# Stepwise design of a nanobody against an SCP2 domain-containing protein

The target is an SCP2 domain-containing protein from an unclassified Achromatium.

Target sequence: MPYTRSCVSHYLTLPMQLLPQEVRYKIAAQILNMIFHKERNQGDLDFLENHQVRIALADANLDVLITLKNRQIYPITKDETPELTISGTIYDYLLLIAGREDPDTLFFQRRLSMQGDTGLGVHLKNFLAAIDYTTLPLGNFIQPTVNKGLSFYEWLM

Starting nanobody, numbered sequentially along the chain: QVQLVETGGGLVQAGGSLRLSCAASGNISSAIFWGWYRQAPGKQRELVAAIFFFVFILYADSVQGRFTISRDNAKNAVYLQMNSLTPEDTAVYFCNAIVLYRGARGRAYKYWGQGTQVTVSS

Folding the sequences together gives this model.
């Protein structure tokens, strides 16, 4: 196999790796707030209030530490221990957000994994399972971003 | 061999406005990140505003609603309109760009300007 999803993930995350951690964290938090705008405003993420969750992109060696306050997702740039870590590849996160893979399938197959506070982990799993993925802004947001990123790399190659 | 040059800094009274410009010496229409950072004496450099992935705009909380970043691809330039300035905005402001070059096989280059002083007097 000449090219893997890991190689594509590397190219897609290369510019982010040149940014300071603080900037990467702010960008990640903004993306999360946009993706889950409806769910945040409905209170579906309130279980995260004042809790610390790490989101890791295993195939890109990138992560962000976040919390929720007043229904907004904020990055935590201080050196703090996460209460929960969710980990997966960029591709599997994209499949999840696009509604092309069921979250229970991804967790069962260990393509998404969680470590840490069990109660917080159950709440996060329930949140992911309850999302109506057809109402997420993925068709208008994720596909154009991925397509622009791929077109940009193809143009460079 | 891209050089970024900031202009538009200076001395202004509190409540005033300044417009910073950052021009590139080469074609960087492929830049995927344009950012304005600032560094006040004794503080670490912080992001003020950015345009990333061509369409997303990020502002620091301290400048939200007062500062506006914009981009002119034809002029290879990015701008920072700063309104309602306060003494806390006093800093050296730096322009930053991240570019992926075709044929570099995924290489990315980060470019910095030399900075422009903004001083806000009370």
């Amino acid at each position: 196999m000449p090219y893997t999803r890991s190689c594509v993930s590397h190219y897609l995350t290369l510019p982010m790796q040149l940014l300071p951690q603080e900037v990467r964290y702010k960008i990640a938090a903004q993306i999360l707030n946009m993706i889950f705008h409806k769910e945040r405003n409905q209170g579906d993420l309130d279980f995260l209030e004042n809790h610390q969750v790490r989101i890791a992109l295993a195939d890109a060696n990138l992560d962000v530490l976040i919390t929720l306050k007043n229904r907004q997702i904020y990055p935590i740039t201080k050196d703090e221990t996460p209460e929960l870590t969710i980990s997966g590849t960029i591709y599997d996160y994209l499949l999840l957000i696009a509604g092309r893979e069921d979250p229970d399938t991804l967790f069962f197959q260990r393509r998404l994994s969680m470590q840490g506070d069990t109660g917080l982990g159950v709440h996060l799993k329930n949140f992911l399972a309850a999302i109506d993925y057809t109402t997420l802004p993925l068709g208008n947001f994720i596909q154009p971003t991925v397509n622009k990123g791929l077109s940009f790399y193809e143009w460079l190659m | 061999q891209v050089q970024l040059v900031e202009t538009g800094g200076g001395l202004v009274q509190a409540g005033g406005s300044l417009r910073l410009s950052c021009a590139a010496s080469g074609n960087i229409s492929s830049a995927i990140f344009w950012g304005w950072y600032r560094q006040a004496p004794g503080k670490q450099r912080e992001l003020v505003a950015a345009i990333f992935f061509f369409v997303f705009i990020l502002y620091a909380d301290s400048v939200q609603g007062r500062f506006t970043i914009s981009r002119d691809n034809a002029k290879n330039a990015v701008y920072l309109q700063m309104n309602s300035l306060t003494p806390e905005d006093t800093a050296v402001y730096f322009c930053n760009a991240i570019v992926l070059y075709r044929g570099a096989r995924g290489r990315a280059y980060k470019y910095w300007g030399q900075g422009t002083q903004v001083t806000v007097s009370s």

Every structure and binding effect described here was computed, and none was measured in a laboratory.

1. What happens if F33A + F54W + V55A + R107A are made together? In the starting design, Phe33 in CDR1 sits against target Leu19, and Arg107 in CDR3 only grazes target Leu14. Phe54 and Val55 in CDR2 have no steady partner. The combination is predicted to be strongly harmful, so the start remains the incumbent. The model no longer settles on a clear way of binding. Alanine is much smaller than phenylalanine, which may cost contact at 33, but four changes at once hide the cause.

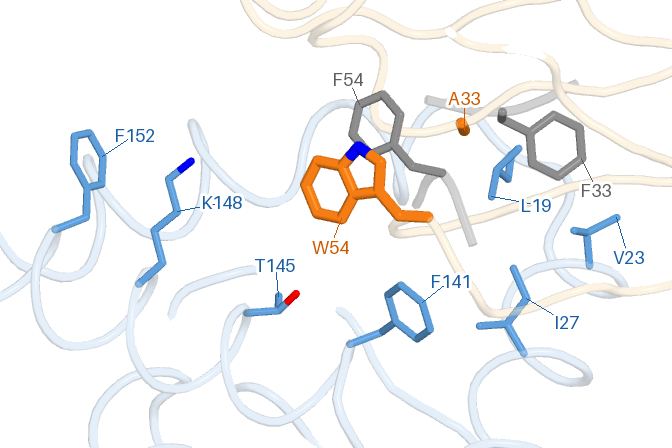
Close-up of F33A and F54W near target Leu19, Val23, Ile27 and Phe141, with old side chains gray, new ones orange and target residues blue. Here and below, any dashes link polar atoms that lie close in one sampled model; the text follows the consensus of the predictions, so the two can differ.

2. Can CDR2 position 56 take a smaller hydrophobic side chain, through F56V alone? Phe56 lies against target Met34 and Phe141. The substitution is favored by the calculation, and Val56 joins the incumbent. Valine now meets target Gln30 and Ile31 instead, while the neighboring Ile57 loses its backbone hydrogen bond to Gln30. As the only change, F56V earns the credit; perhaps a compact side chain simply fits better here.

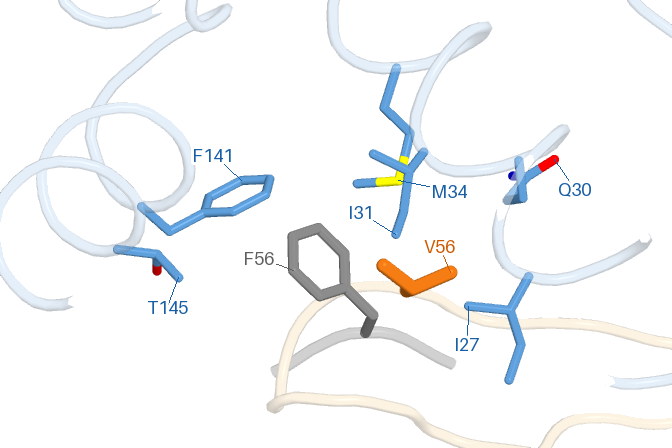
Close-up of F56V beside target Gln30, Ile31, Met34 and Phe141.

3. How does the design respond to F52Y + V55P + L100F + A104M? In the incumbent, Phe52 touches target Met16 and Ile27, Val55 touches Phe141, and Leu100 touches Pro15. Ala104 just brushes Tyr3. The predicted effect is strongly negative, and the incumbent stays. Yet Tyr52 keeps both partners, Pro55 adds Met34, Phe100 adds Tyr11, and Met104 sits firmly on Tyr3. The contacts do not explain the drop.

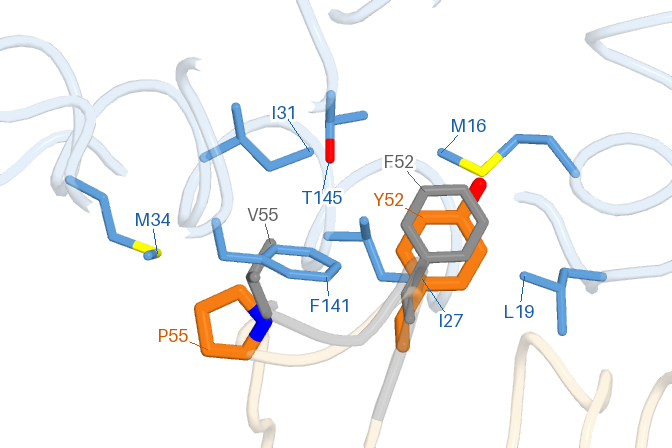
Close-up of F52Y and V55P near target Met16, Ile27, Met34 and Phe141.

4. What do L58I + K110L do? Leu58 in CDR2 rests on target Lys26, Ile27 and Gln30. Lys110, late in CDR3, lies on Leu18 and its side chain hydrogen-bonds that residue's backbone. The pair outperforms the incumbent in silico and replaces it. Ile58 holds the same three partners, Leu110 touches Leu18 only lightly, and the binder's Asp61 gains a salt bridge with target Lys26. Removing a charge beside hydrophobic Leu18 may help, though the two substitutions are not separated.

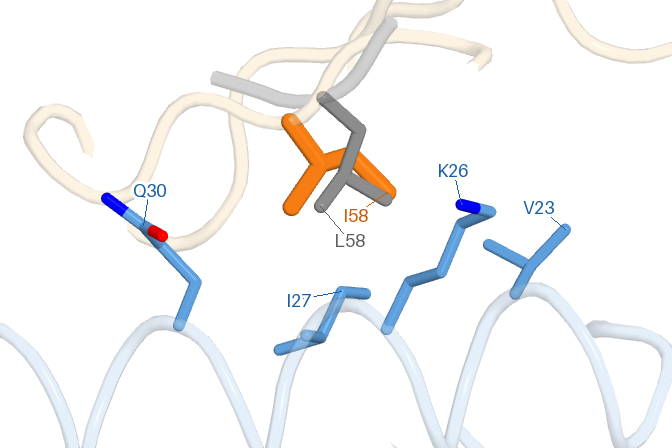
Close-up of L58I beside target Val23, Lys26, Ile27 and Gln30.

5. Can the loops be trimmed with F52L + F54V + L100A + G106P? Phe52 contacts target Met16 and Ile27, Phe54 contacts Lys148, and Leu100 contacts Pro15 and Phe152. Gly106 makes slight contact with Tyr11 and Leu14. This set is predicted to bind much worse, and the incumbent is unchanged. Leu52 keeps its partners and Pro106 gains a firmer hold on Tyr11, but Val54 and Ala100 are left without steady contact. Alanine is probably too short to replace leucine at 100, though the blame cannot be divided among the four.

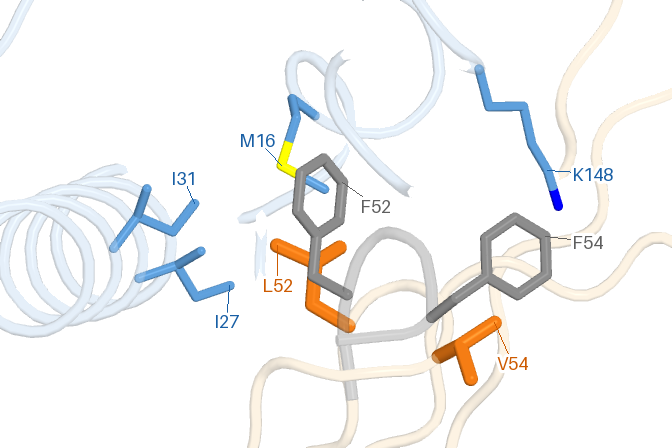
Close-up of F52L and F54V near target Met16, Ile27, Ile31 and Lys148.

6. Do subtler changes in shape, F52Y + V55I + I98V + L100I, suit the site? Phe52 touches target Met16 and Ile27; Val55 touches Phe141 and Thr145. In CDR3, Ile98 covers Pro15, Leu18 and Leu19, while Leu100 meets Pro15 and Phe152. The set is disfavored by the calculation, and the incumbent holds. Tyr52 keeps its contacts, Ile55 keeps only Phe141, and Val98 keeps only Pro15. Ile100 trades Phe152 for Trp155 and Leu156. Tyrosine's added hydroxyl may sit poorly beside Met16 and Ile27, but the combination leaves this open.

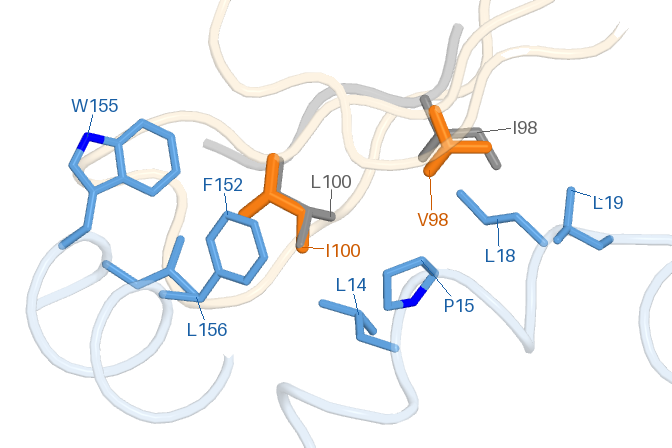
Close-up of L100I and I98V near target Pro15, Leu18, Leu19 and Trp155.

7. What about two conservative changes, I57V + Y109F? Ile57 in CDR2 lightly touches target Gln30, and Tyr109 in CDR3 lightly touches Leu18. The pair is predicted to be harmless, with about the same binding, and is not carried forward. Both new residues keep the same faint contacts, which fits such small changes at the edge of the interface.

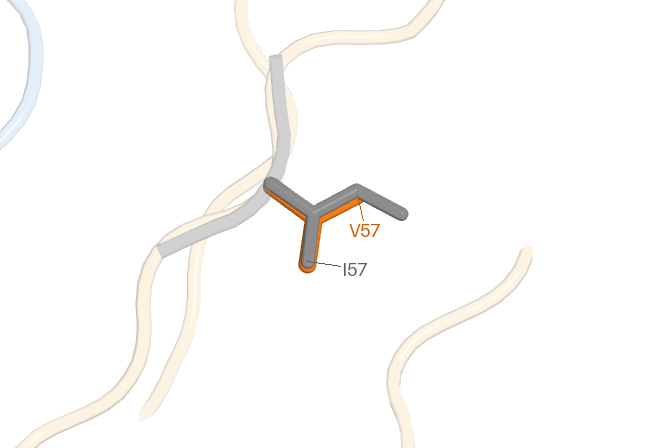
Close-up of I57V, where no target residue is near enough to be drawn.

8. Can CDR2 and CDR3 change together, through F53L + V55I + R102P + A104P? Phe53 contacts target Thr145 and Gly149, and Val55 contacts Phe141 and Thr145. Arg102 lies on Trp155, and Ala104 makes a backbone hydrogen bond to Tyr11. The predicted effect is positive, and all four enter the incumbent. Ile55 now reaches Phe141 and Ile142, but Leu53 and Pro102 make only slight contact and Pro104 none that is steady. With more contacts lost than gained, the interface does not account for the improvement.

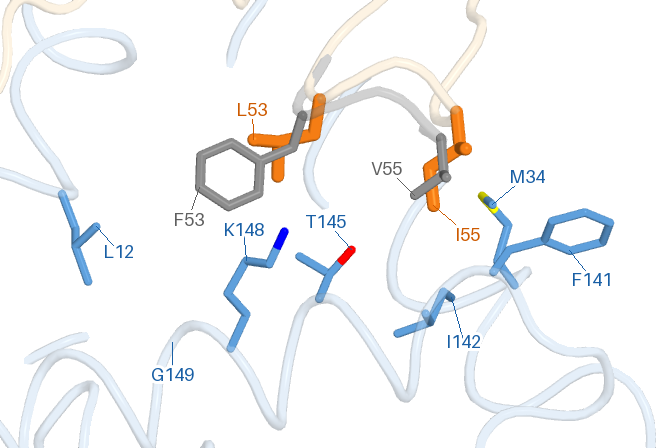
Close-up of V55I and F53L near target Phe141, Ile142, Thr145 and Gly149.

9. Is there room for a large aromatic at 58, in I58W + P102H? Ile58 rests on target Lys26, Ile27 and Gln30, while Pro102 grazes Tyr11. The pair badly underperforms in silico, and the incumbent remains. No clear binding arrangement emerges. Tryptophan's bulk may be too much where leucine and isoleucine were both accommodated, although His102 could share the blame.

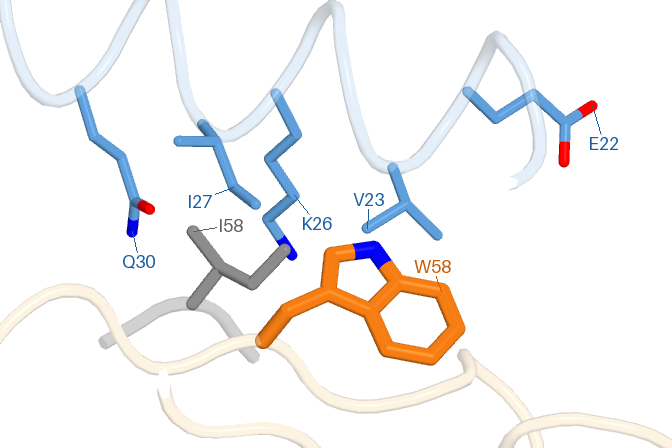
Close-up of I58W near target Val23, Lys26, Ile27 and Gln30.

10. Does the design need its hydrophobic residues at 32 and 54, or will I32T + F54G do? Ile32 in CDR1 touches target Pro15; Phe54 in CDR2 has no steady partner. The two substitutions are predicted to be helpful and become part of the incumbent. Thr32 still meets Pro15, and Gly54 touches nothing, as before. The contacts barely change, so they give no reason for the gain.

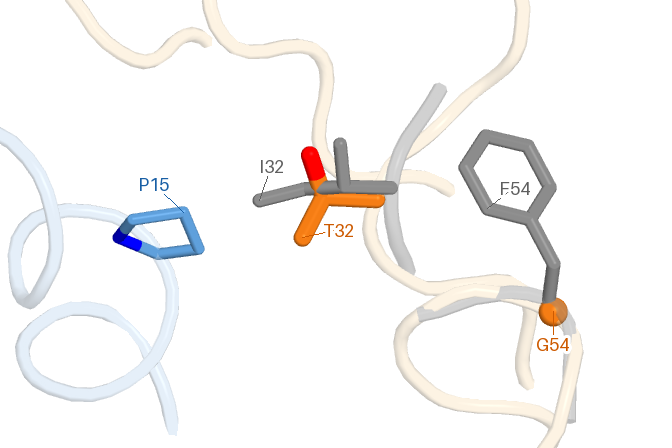
Close-up of I32T and F54G, with target Pro15 drawn.

11. Will another aromatic serve at 33, in F33Y + L100I? Phe33 now covers target Leu19, Val23 and Ile27, and Leu100 covers Tyr11, Leu14 and Pro15. The calculation sees essentially no difference, and the incumbent is kept. Tyr33 retains all three partners, while Ile100 retains only Pro15. Keeping an aromatic ring at 33 probably preserves that patch.

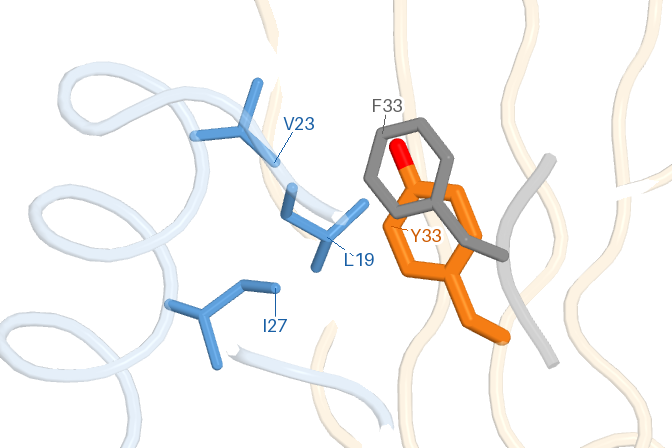
Close-up of F33Y beside target Leu19, Val23 and Ile27.

12. What if the ring at 33 goes, in F33S + I55L + G106L + Y109W? Phe33 spans target Leu19, Val23 and Ile27, and Ile55 meets Phe141 and Ile142. Gly106 brushes Tyr11 and Leu14, and Tyr109 brushes Leu18. The set is predicted to bind worse, leaving the incumbent in place. Ser33 loses all steady contact, Leu55 keeps only Phe141, Leu106 settles on Tyr11, and Trp109 is still marginal. Serine is small and polar, a likely poor match for that hydrophobic patch, but three other changes came with it.

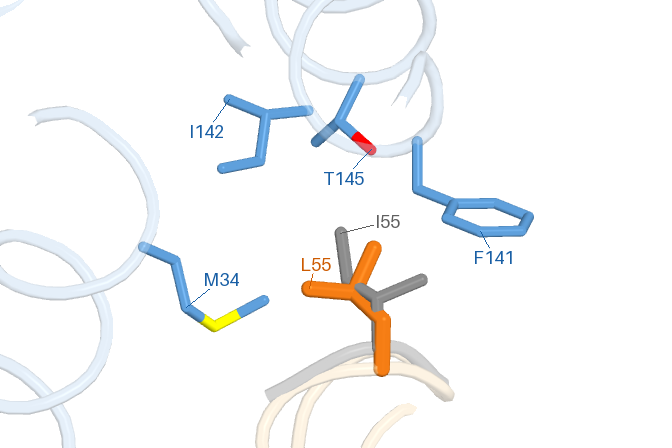
Close-up of I55L near target Met34, Phe141, Ile142 and Thr145.

13. Can CDR3 carry a longer side chain at 108, in R107H + A108R? Arg107 touches target Leu14 only slightly, while Ala108 sits squarely on it. The predicted effect is negative, and neither change is kept. His107 loses its contact; Arg108 holds Leu14 and adds Leu18, and the binder's Tyr101 gains a backbone hydrogen bond to Tyr11. More contact does not mean a better prediction here; arginine may be too large for the spot.

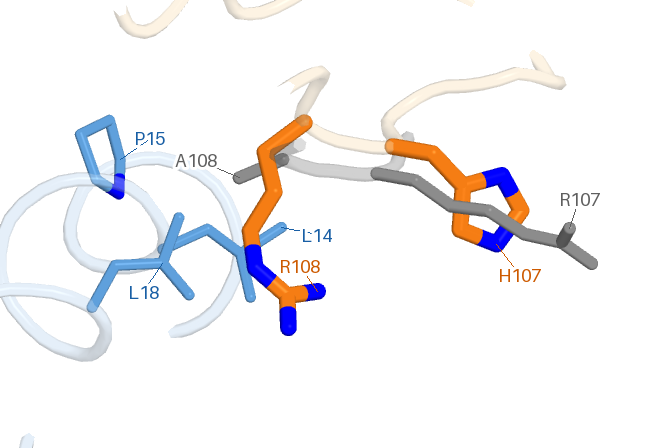
Close-up of A108R and R107H near target Leu14, Pro15 and Leu18.

14. How does the site take F52D + L100F + G106H + A108L? Phe52 touches target Met16 and Ile27, Leu100 touches Tyr11, Leu14 and Pro15, and Ala108 touches Leu14. Gly106 makes marginal contact with Tyr11 and Leu14. The set is strongly disfavored by the calculation, so the incumbent stands. The model finds no dependable arrangement. A negative charge at 52, facing hydrophobic residues, is a plausible contributor, though not an isolated one.

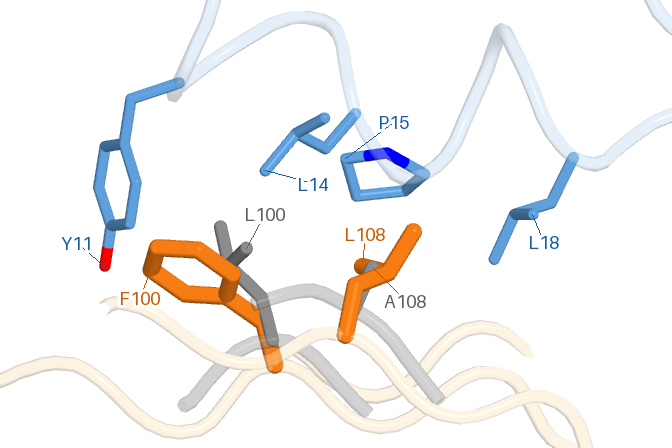
Close-up of L100F and A108L near target Tyr11, Leu14, Pro15 and Leu18, with the variant laid onto the earlier design's pose.

15. What follows from T32R + I98A + Y101D + R107N? Thr32 touches target Pro15, and Ile98 covers Pro15, Leu18 and Leu19. Tyr101 and Arg107 lightly touch Tyr11 and Leu14, respectively. The combination is predicted to bind better and becomes the incumbent. Arg32 and Ala98 both keep Pro15, and Asn107 still grazes Leu14. Asp101 and Gly103 gain backbone hydrogen bonds to Tyr11, Pro104 reaches Leu156, and Asp61 loses its salt bridge with Lys26. The new hydrogen bonds may offset what the smaller Ala98 gives up.

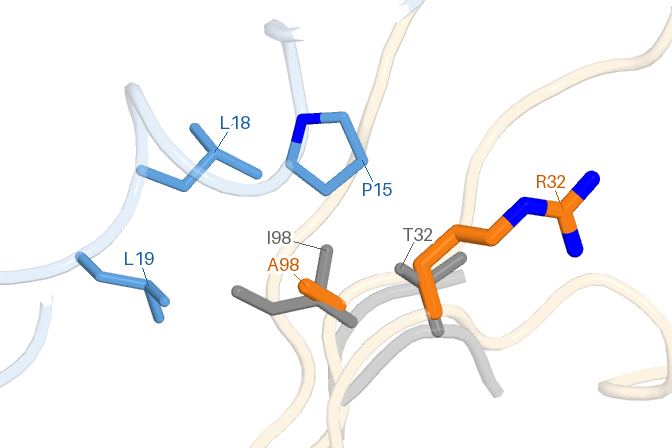
Close-up of I98A and T32R near target Pro15, Leu18 and Leu19.

16. Can leucine stand in for the aromatic at 33, in F33L + G106E? Phe33 covers target Leu19, Val23 and Ile27; Gly106 just touches Tyr11 and Leu14. The pair is predicted to be very harmful, and the incumbent is retained. Leu33 keeps only Leu19, and Glu106 makes faint contact with Cys7 and Leu14. Elsewhere, Arg32 loses Pro15 and Gly103 loses its hydrogen bond to Tyr11. Leucine lacks the ring that phenylalanine and tyrosine share, a likely handicap, but Glu106 may also contribute.

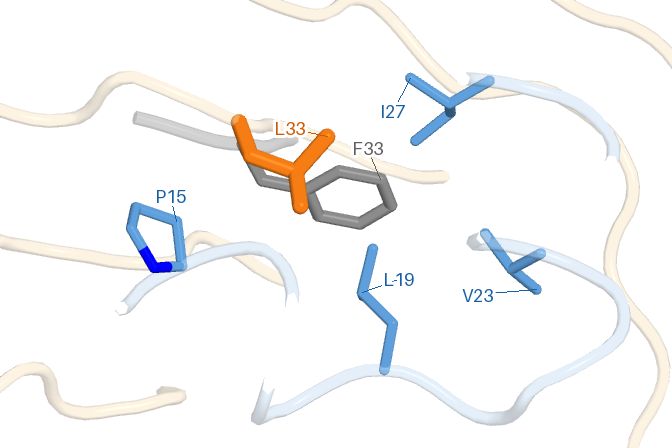
Close-up of F33L near target Pro15, Leu19, Val23 and Ile27.

17. Are Gly103 and Pro104 replaceable, through G103I + P104T? Gly103 makes a backbone hydrogen bond to target Tyr11, and Pro104 contacts Tyr3, Tyr11 and Leu156. The double substitution underperforms in silico and is not adopted. Ile103 and Thr104 both lack steady contact, and Asp101 loses its own backbone hydrogen bond to Tyr11. Losing this cluster of contacts probably matters, though the two changes cannot be told apart.

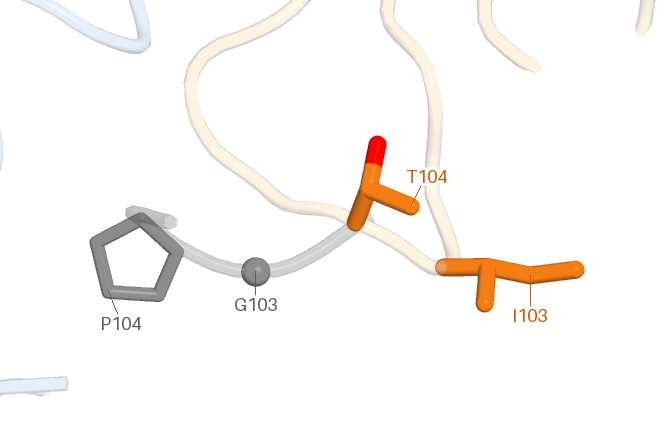
Close-up of P104T and G103I, with the old binder laid onto the new pose and no target residue near enough to be drawn.

The overall best is therefore the incumbent set at step 15, predicted to bind far better than the start.

Final nanobody: QVQLVETGGGLVQAGGSLRLSCAASGNISSARFWGWYRQAPGKQRELVAAIFLGIVIIYADSVQGRFTISRDNAKNAVYLQMNSLTPEDTAVYFCNAAVLDPGPRGNAYLYWGQGTQVTVSS

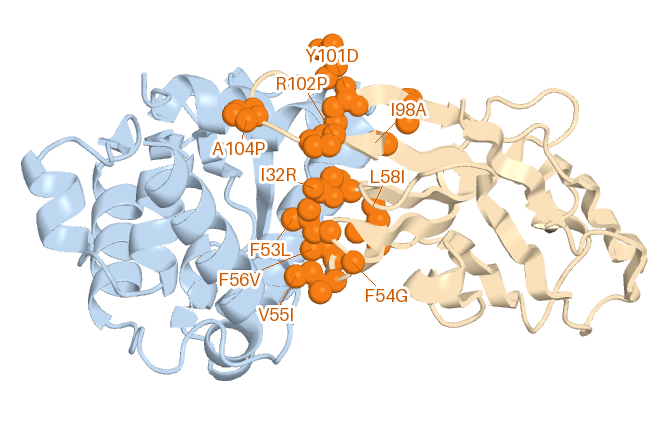
The whole final complex, with the target pale blue, the binder pale orange and the side chains that differ from the start shown as orange spheres.

What does this target want from a binder? The predictions favor a largely hydrophobic surface with well-chosen sizes. At 33, an aromatic looks best: phenylalanine and tyrosine reach Leu19, Val23 and Ile27, while sets with alanine, serine or leucine fare worse. Phe52, against Met16, Ile27 and Ile31, is never improved upon by tyrosine, leucine or aspartate, though always in mixed company.

Further along CDR2, Val56 is the one clearly isolated gain. Ile58 suits Lys26, Ile27 and Gln30, and tryptophan there is a risk. Ile55 fits beside Phe141, but it appears in both a better and a worse set, so its value is less certain.

In CDR3, Leu100 on Tyr11, Leu14 and Pro15 is worth keeping: alanine and phenylalanine appear only in much worse sets, and isoleucine never helps. Small Ala108 is favored over arginine or leucine, and Gly106 over every replacement tried. Gly103 and Pro104 seem best left together near Tyr11. Position 32 is more tolerant, since isoleucine, threonine and arginine all meet Pro15.

What to avoid, then, is polarity or charge at 52, loss of the ring at 33, and added bulk at 58, 106 or 108. Most of these lessons come from combined substitutions, so they are best treated as leads to test one at a time.